# Designing an antibody Fv against a Methylobacter GNAT-family acetyltransferase

The target is an acetyltransferase (GNAT) family protein from Methylobacter: MMALSIAKAEKQDAEQIAALANAAYRGESSKQGWTTEADLLAGRRTETEEILRLIATDDSMFLLCKDGAELVGSVHLQKQADLVCLGMLAVRPSLQGRGVGKQLLLAAELAAQETWDVGKSVMTRHRMQA

The starting Fv, with heavy chain (HC) and light chain (LC) each numbered sequentially: VH: QVQLQQPGTDLVKPGASVKLSCKASGYSTNEYAIHWVKQRPGQGLEWIGNIIPLIGLVNQNEKFKNKATLTVDKSSSTAYMHLSSLTSEDSAVYYCAIRRDGASYWGQGTTLTVSS VL: DIVMTQSQKFMSTSVGDRVSVTCKASQNIYSSLAWYQQKPGQSPKALIYSATNRQSGVPDRFTGSGSGTDFTLTISDVQSEDLTEYFCEQGSFFPKTFGGGTKLEIK

In silico complex, binder last:
Amino acid sequence: MMALSIAKAEKQDAEQIAALANAAYRGESSKQGWTTEADLLAGRRTETEEILRLIATDDSMFLLCKDGAELVGSVHLQKQADLVCLGMLAVRPSLQGRGVGKQLLLAAELAAQETWDVGKSVMTRHRMQA
Amino acid sequence: QVQLQQPGTDLVKPGASVKLSCKASGYSTNEYAIHWVKQRPGQGLEWIGNIIPLIGLVNQNEKFKNKATLTVDKSSSTAYMHLSSLTSEDSAVYYCAIRRDGASYWGQGTTLTVSS
Amino acid sequence: DIVMTQSQKFMSTSVGDRVSVTCKASQNIYSSLAWYQQKPGQSPKALIYSATNRQSGVPDRFTGSGSGTDFTLTISDVQSEDLTEYFCEQGSFFPKTFGGGTKLEIK
């Protein structure tokens, strides 16, 4: 049924990554009360521009999880000195608990080791709405 | 245990293309990167790039961006490097290597000779 | 690109001696340094990863040290089979780069 694959993000993926992050944010916000439409739209535009910058930066990448052509998960890797920090982990709300996030984290560890030769990685999750 | 099998030699003409192979045995290559390294006498060792089969990630030295294409066939545990538009500058020994928990293991290399 | 400098291309030593091969990075590479041995006509053999960690099957006489920009491979009690060439490699920054090599010769 699901044909899950993992890949490194390219610039054309930035808008889908922003949309996925926003969808994950909406899932959490509905548990906590409310979110205005203006807040969501402003957040999406800002995230797309930020994501484009992060994709273009040599010490940064996004890993994507897709089901066929559909983006279902993403995570950001940031090299900082001899460490790699993870952030912006987002999984489509309907697929949370199905192992997508776990697969992304395992792939992130491998990517950090093979890309930046980090002897020991410190993985730090960053929430969009800290 | 871990062994990487590469053809010993290959002789090709200028302008042609070649596809060098690296077959892993002793475990699956799906979860580990395969690195490619060029060695010419007097030029030392040059890292060409790596491919991480599990995530489809290719990290490649910009110097080889238009020269080398890295792929893997997961079903046969074989990595490939396609070299295009061959010139005498491409005559070298080409190694594949894998990394496992920081450590690396090397194939015996393929000696490529580009000659008319 | 990060330049990895092995300032001595040739070093003379004797069996039983202690010898140190140096490698200097053009900028801080933390501990992302590997050492390789290569005998004539053979592929490189990994000795040390992450500056100090000996790969399985490598004799105890090989020791890696250093961090930042200055790294050393020390061979204690040199054996005749150790009289060959050694390379360092950094992996922290793209592209990954190698030193020019140091050959140990009998003297």

The structures and binding effects that follow, however plausible, are computed predictions and have not been measured.

## 1. HC L57H and LC F93Y

Do HC L57H and LC F93Y improve recognition of the target?

Prediction: Yes, recognition improves, and this variant becomes the parent.

In CDR-H2, HC L57 packs against target K8 and M61; the more polar histidine keeps only K8. LC position 93 grazes target K79 with either ring. HC I55 gains packing on target A7 and L63, while HC N59 loses its hold on target T115. A better-seated CDR-H2 may explain the gain, but neither mutation can be credited alone.

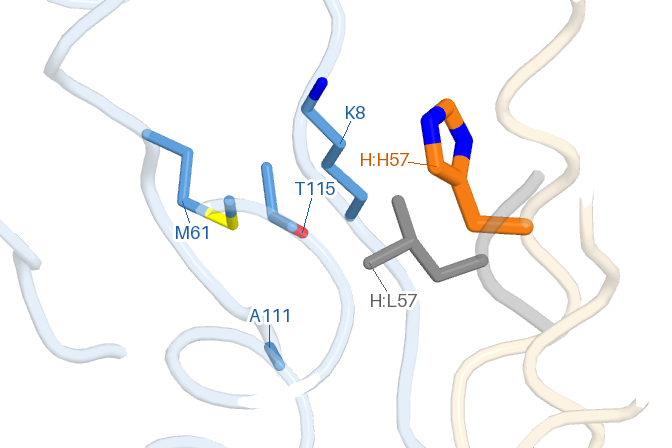
HC L57H beside target K8, M61, A111 and T115, with the old side chain gray, the new one orange and target residues blue. These views use one predicted model apiece and draw its polar contacts as dashes; the text counts only contacts that most of the models share.

## 2. HC A33G and LC L33V

Is the variant with HC A33G and LC L33V an improvement over the parent?

Prediction: Yes, an improvement, and both mutations are carried forward.

HC A33, in CDR-H1, packs against target E114, whereas glycine hydrogen-bonds to it through the backbone. Removing the methyl group plausibly lets this helical glutamate settle closer. HC N50 also gains a bond to E114, and the HC D101 backbone one to target Q113. LC V33 gives up a faint contact with target D117, and HC I55 loses target A7 and L63.

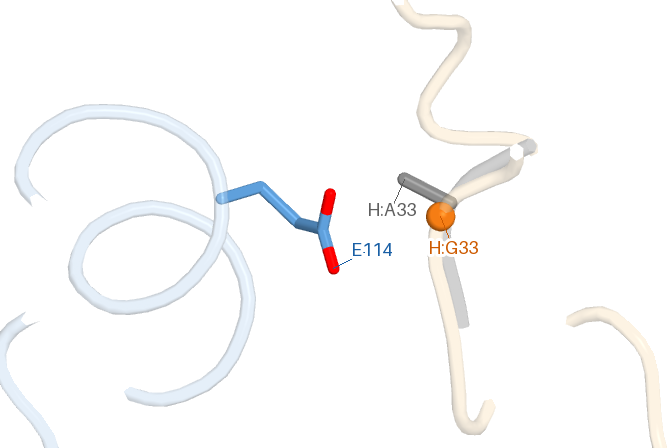
HC A33G beside target E114.

## 3. HC R99T and HC D101N

Is binding lower or higher after HC R99T and HC D101N?

Prediction: Much lower, with no reliable bound structure. The parent stays.

In CDR-H3, HC R99 forms a salt bridge with target D117, and both mutated residues bond to target Q113 through their backbones. Threonine has neither arginine's reach nor its charge. Losing the ion pair is the likely cause, though HC D101N may contribute.

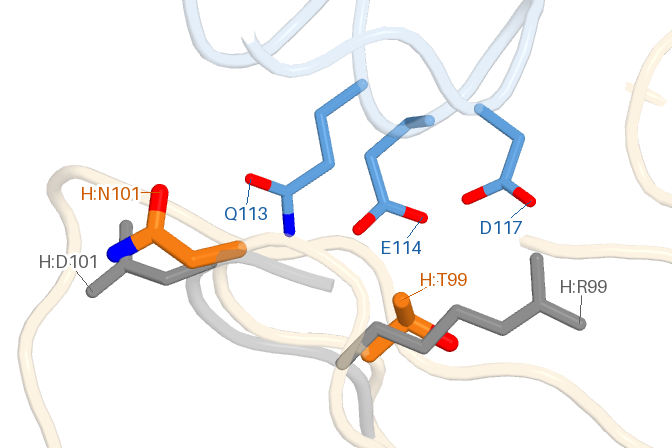
HC R99T and D101N, laid onto the parent's pose, with target Q113, E114 and D117.

## 4. HC I55V and LC S31Y

Do HC I55V and LC S31Y confer better recognition?

Prediction: No, recognition worsens sharply, and both are dropped.

The variant has no dependable pose to inspect. In the parent, HC I55 packs on target I6, in a strand, and LC S31 bonds to target D82, in a loop, through both backbone and side chain. Valine shortens the hydrophobic reach, while tyrosine puts a bulky ring at a close polar contact. Either could be responsible.

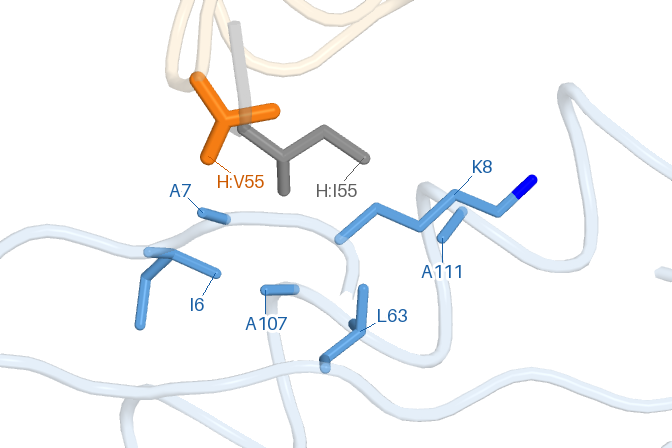
HC I55V, laid onto the parent's pose, with target I6, A7, K8, L63, A107 and A111.

## 5. HC L54P and LC F94H

Does the variant with HC L54P and LC F94H improve on the parent?

Prediction: No, it's a step backward, so the parent remains.

HC L54 lies against target A107 and L110 on a helix; proline keeps only L110 and constrains the CDR-H2 backbone. LC H94 packs on target T115 as phenylalanine does, and adds a hydrogen bond to its backbone. That bond apparently cannot offset the pair's costs, which may include the thinner hydrophobic cover.

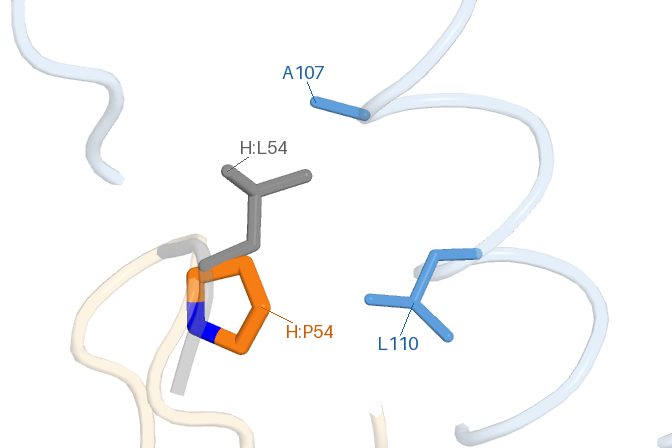
HC L54P beside target A107 and L110.

## 6. HC G33K and HC H57Y

Does binding fall or rise with HC G33K and HC H57Y?

Prediction: It falls steeply, and neither mutation is kept.

No convincing complex emerges. Lysine might seem a natural partner for target E114, but HC G33 already bonds to that residue at backbone distance, probably leaving no room for a long side chain. Tyrosine also enlarges the ring that rests on target K8, so this variant alone cannot separate the two effects.

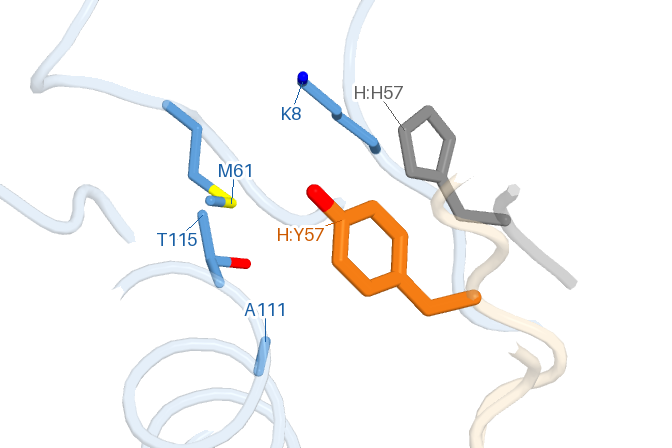
HC H57Y with target K8, M61, A111 and T115.

## 7. HC N30G and LC Y30I

Is the target better recognized with HC N30G and LC Y30I?

Prediction: No, recognition is far worse, and the parent stands.

Locally, little changes: HC position 30 still brushes target L110, and LC position 30 still packs on target A81. Elsewhere, both CDR-H3 bonds to target Q113 disappear, as does the bond from LC K96 to the target T115 backbone. A flexible glycine or a missing aromatic ring may shift the loops, but the local contacts do not explain so large a drop.

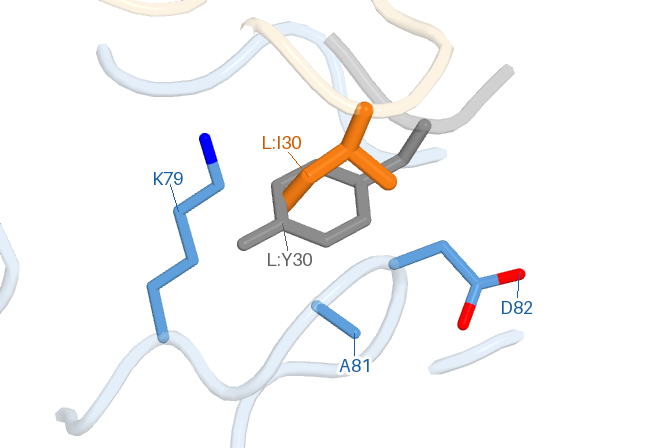
LC Y30I beside target K79, A81 and D82.

## 8. HC R99S and LC S92Q

Are HC R99S and LC S92Q an advance on the parent?

Prediction: No, they are a long step backward and are discarded.

The binding pose becomes uncertain. Serine, like threonine, cannot replace the salt bridge from HC R99 to target D117. LC S92, in CDR-L3, lightly touches target K79, T115 and W116, where a longer glutamine could be crowded. Suspicion of the arginine loss grows, without proof.

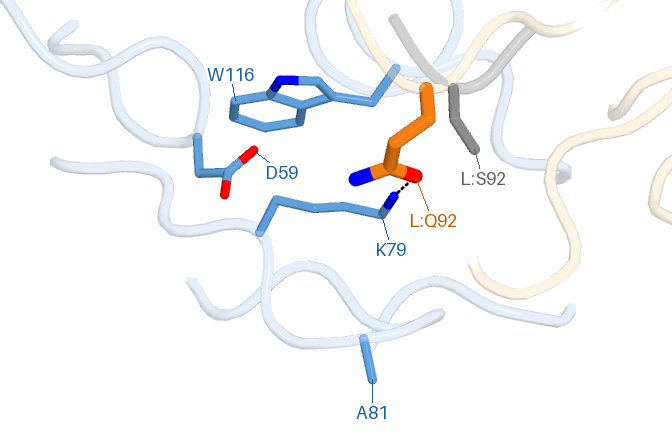
LC S92Q with target D59, K79, A81 and W116.

## 9. HC Y32F and LC S32F

Is binding weaker or stronger after HC Y32F and LC S32F?

Prediction: Much weaker. The parent is retained.

HC position 32 skims target L110 and E114 with or without its hydroxyl. LC F32, however, trades serine's contact with target D117 for packing on target K79, A81, D82 and V118. The LC S92 backbone gains a bond to target K79, and HC R99 loses its bond to target Q113. More contact need not help: a nonpolar ring probably suits these charged surroundings poorly.

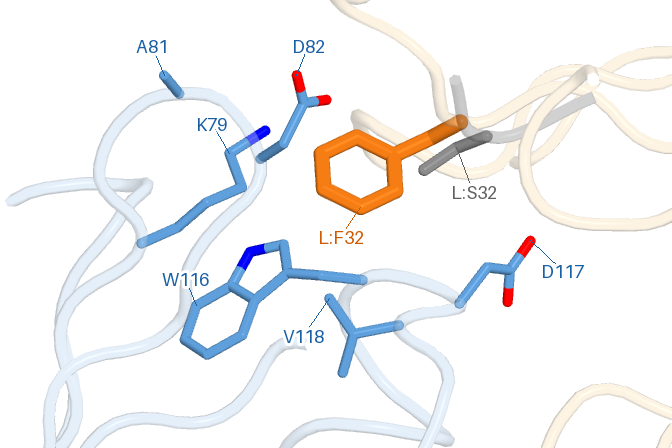
LC S32F among target K79, A81, D82, W116, D117 and V118.

## 10. HC R99H and LC Y30V

Do HC R99H and LC Y30V improve recognition?

Prediction: No, recognition declines greatly, and neither is adopted.

Histidine, shorter and mostly neutral, loses the salt bridge to target D117 and only grazes target Q113. LC V30 packs on target A81 and now D82. Three further contacts vanish: HC D101 with target Q113, LC S32 with target D117, and LC K96 with target T115. The polar network seems to loosen, and either mutation may share the blame.

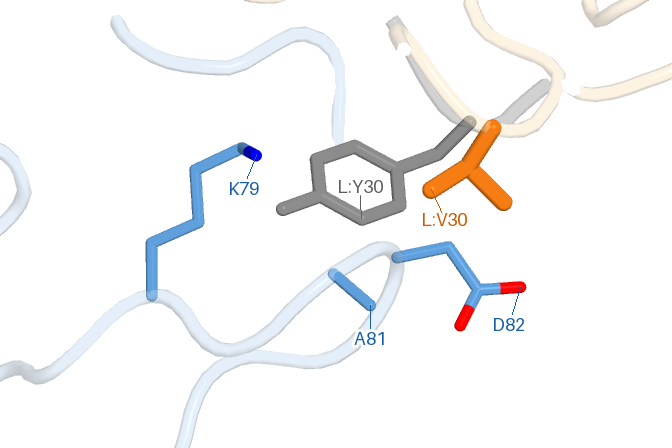
LC Y30V beside target K79, A81 and D82.

## 11. HC H57Y and LC Y93K

Is the variant with HC H57Y and LC Y93K better than the parent?

Prediction: No, it's on par, and the parent keeps its place.

HC Y57 packs on target K8 as histidine does, while LC position 93 swaps a glancing contact with target K79 for one with T115. LC S32 and K96 gain bonds to the backbones of target W116 and E114, respectively; HC N50 loses its bond to the E114 backbone, and HC R99 its bond to target Q113. These exchanges appear to cancel. Tyrosine's acceptance here points to HC G33K as the problem in variant 6.

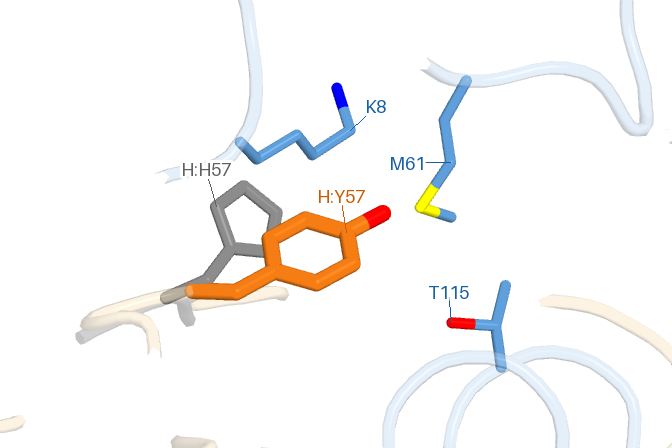
HC H57Y beside target K8, M61 and T115.

## 12. HC N50D and LC G91D

Is binding lower or higher with HC N50D and LC G91D?

Prediction: Far lower, with no trustworthy pose. Both are set aside.

HC N50 bonds to both the backbone and side chain of target E114. Aspartate removes the amide donor and faces that glutamate with a like charge. LC G91 lies close to target T115, W116 and D117, where aspartate adds bulk and another negative charge. Repulsion is plausible at both sites.

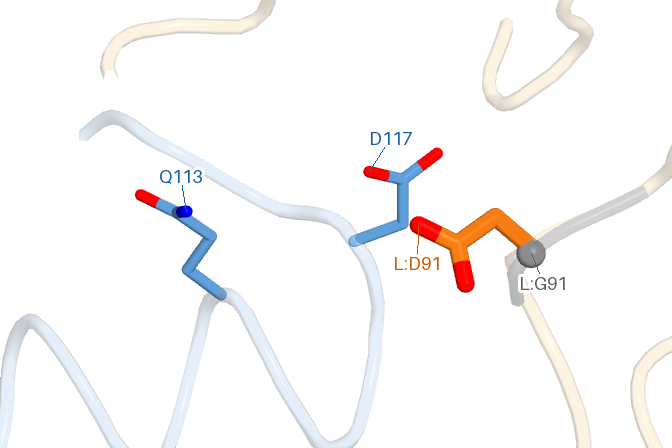
LC G91D, laid onto the parent's pose, with target Q113 and D117.

## 13. HC G56D and LC F94L

Do HC G56D and LC F94L bring better recognition of the target?

Prediction: Yes, recognition improves, giving a new parent.

HC G56 has no stable target contact, and aspartate just reaches target I6. LC L94 keeps the packing on target T115 with a smaller side chain, perhaps allowing a closer fit. LC K96 gains a bond to the target E114 backbone, and HC I55 regains target L63. Both CDR-H3 bonds to target Q113 go, so they appear dispensable, and their loss alone is unlikely to explain earlier declines.

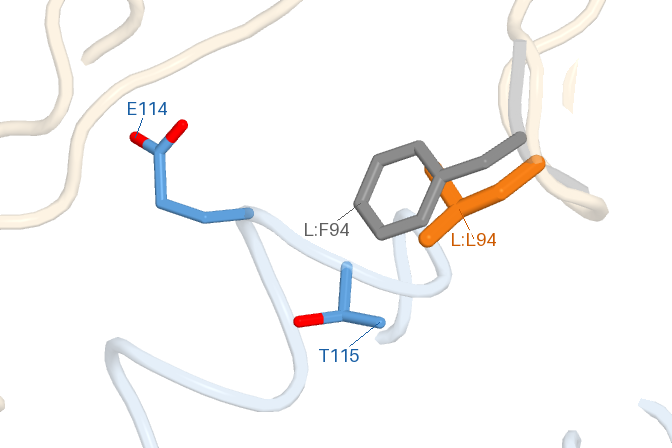
LC F94L beside target E114 and T115.

## 14. HC L54T and HC I55F

Is the variant with HC L54T and HC I55F an improvement over the parent?

Prediction: No, it's a step back, and the parent is kept.

Threonine exchanges leucine's packing on target A107 and L110 for faint contact with I6 and L110. HC F55 extends beyond target I6 and L63 to A7, K8 and A111, and LC Y93 now packs on target K79. As in variant 5, weaker cover of the helix may be the cost, though the larger ring could also fit poorly.

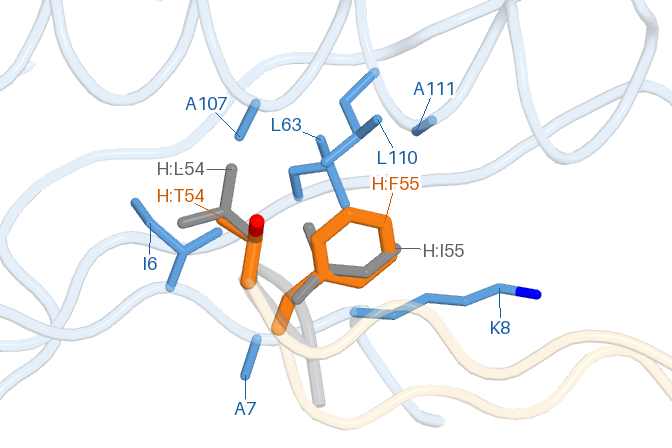
HC L54T and I55F with target I6, A7, K8, L63, A107, L110 and A111.

## The resulting design

Variant 13 is the best overall, with a confidently modelled interface and far better predicted binding than the start. It carries HC A33G, G56D and L57H with LC L33V, F93Y and F94L.

Its sequence: VH: QVQLQQPGTDLVKPGASVKLSCKASGYSTNEYGIHWVKQRPGQGLEWIGNIIPLIDHVNQNEKFKNKATLTVDKSSSTAYMHLSSLTSEDSAVYYCAIRRDGASYWGQGTTLTVSS VL: DIVMTQSQKFMSTSVGDRVSVTCKASQNIYSSVAWYQQKPGQSPKALIYSATNRQSGVPDRFTGSGSGTDFTLTISDVQSEDLTEYFCEQGSYLPKTFGGGTKLEIK

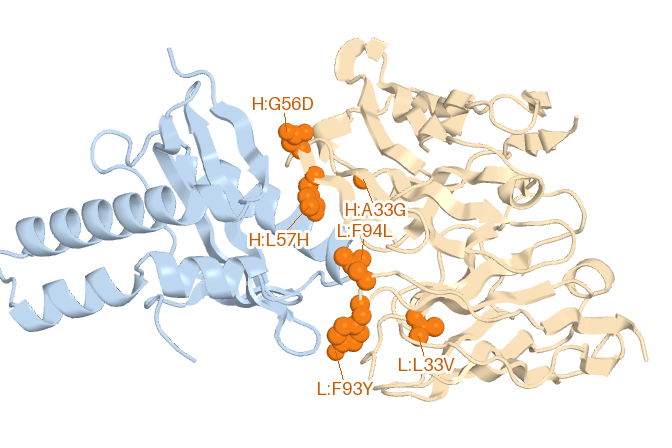
The final complex, with the target pale blue, the binder pale orange and side chains that differ from the start as orange spheres.

## What does this target want from a binder?

The predictions favor a close polar grip on target E114, T115 and D117. The glutamate takes hydrogen bonds from HC H35, HC N50 and the backbone of a tiny HC G33. Long, positive side chains complete the grip: HC R99 pairs with D117, and LC K96 bonds to the E114 and T115 backbones.

Alongside, they favor aliphatic packing: HC I52 and L54 on the target helix at L110, HC I55 on target I6 and L63, and LC L94 on target T115. Histidine or tyrosine at HC 57 can cover target K8. Near target K79, A81 and D82, the preference is for LC Y30 with small serines at LC 31, 32 and 92.

The models argue against replacing HC R99, shortening HC L54, adding bulk at HC 33 or those serines, and placing acids next to target E114 or D117. Because every mutation comes paired with another, these position-by-position preferences remain inferences.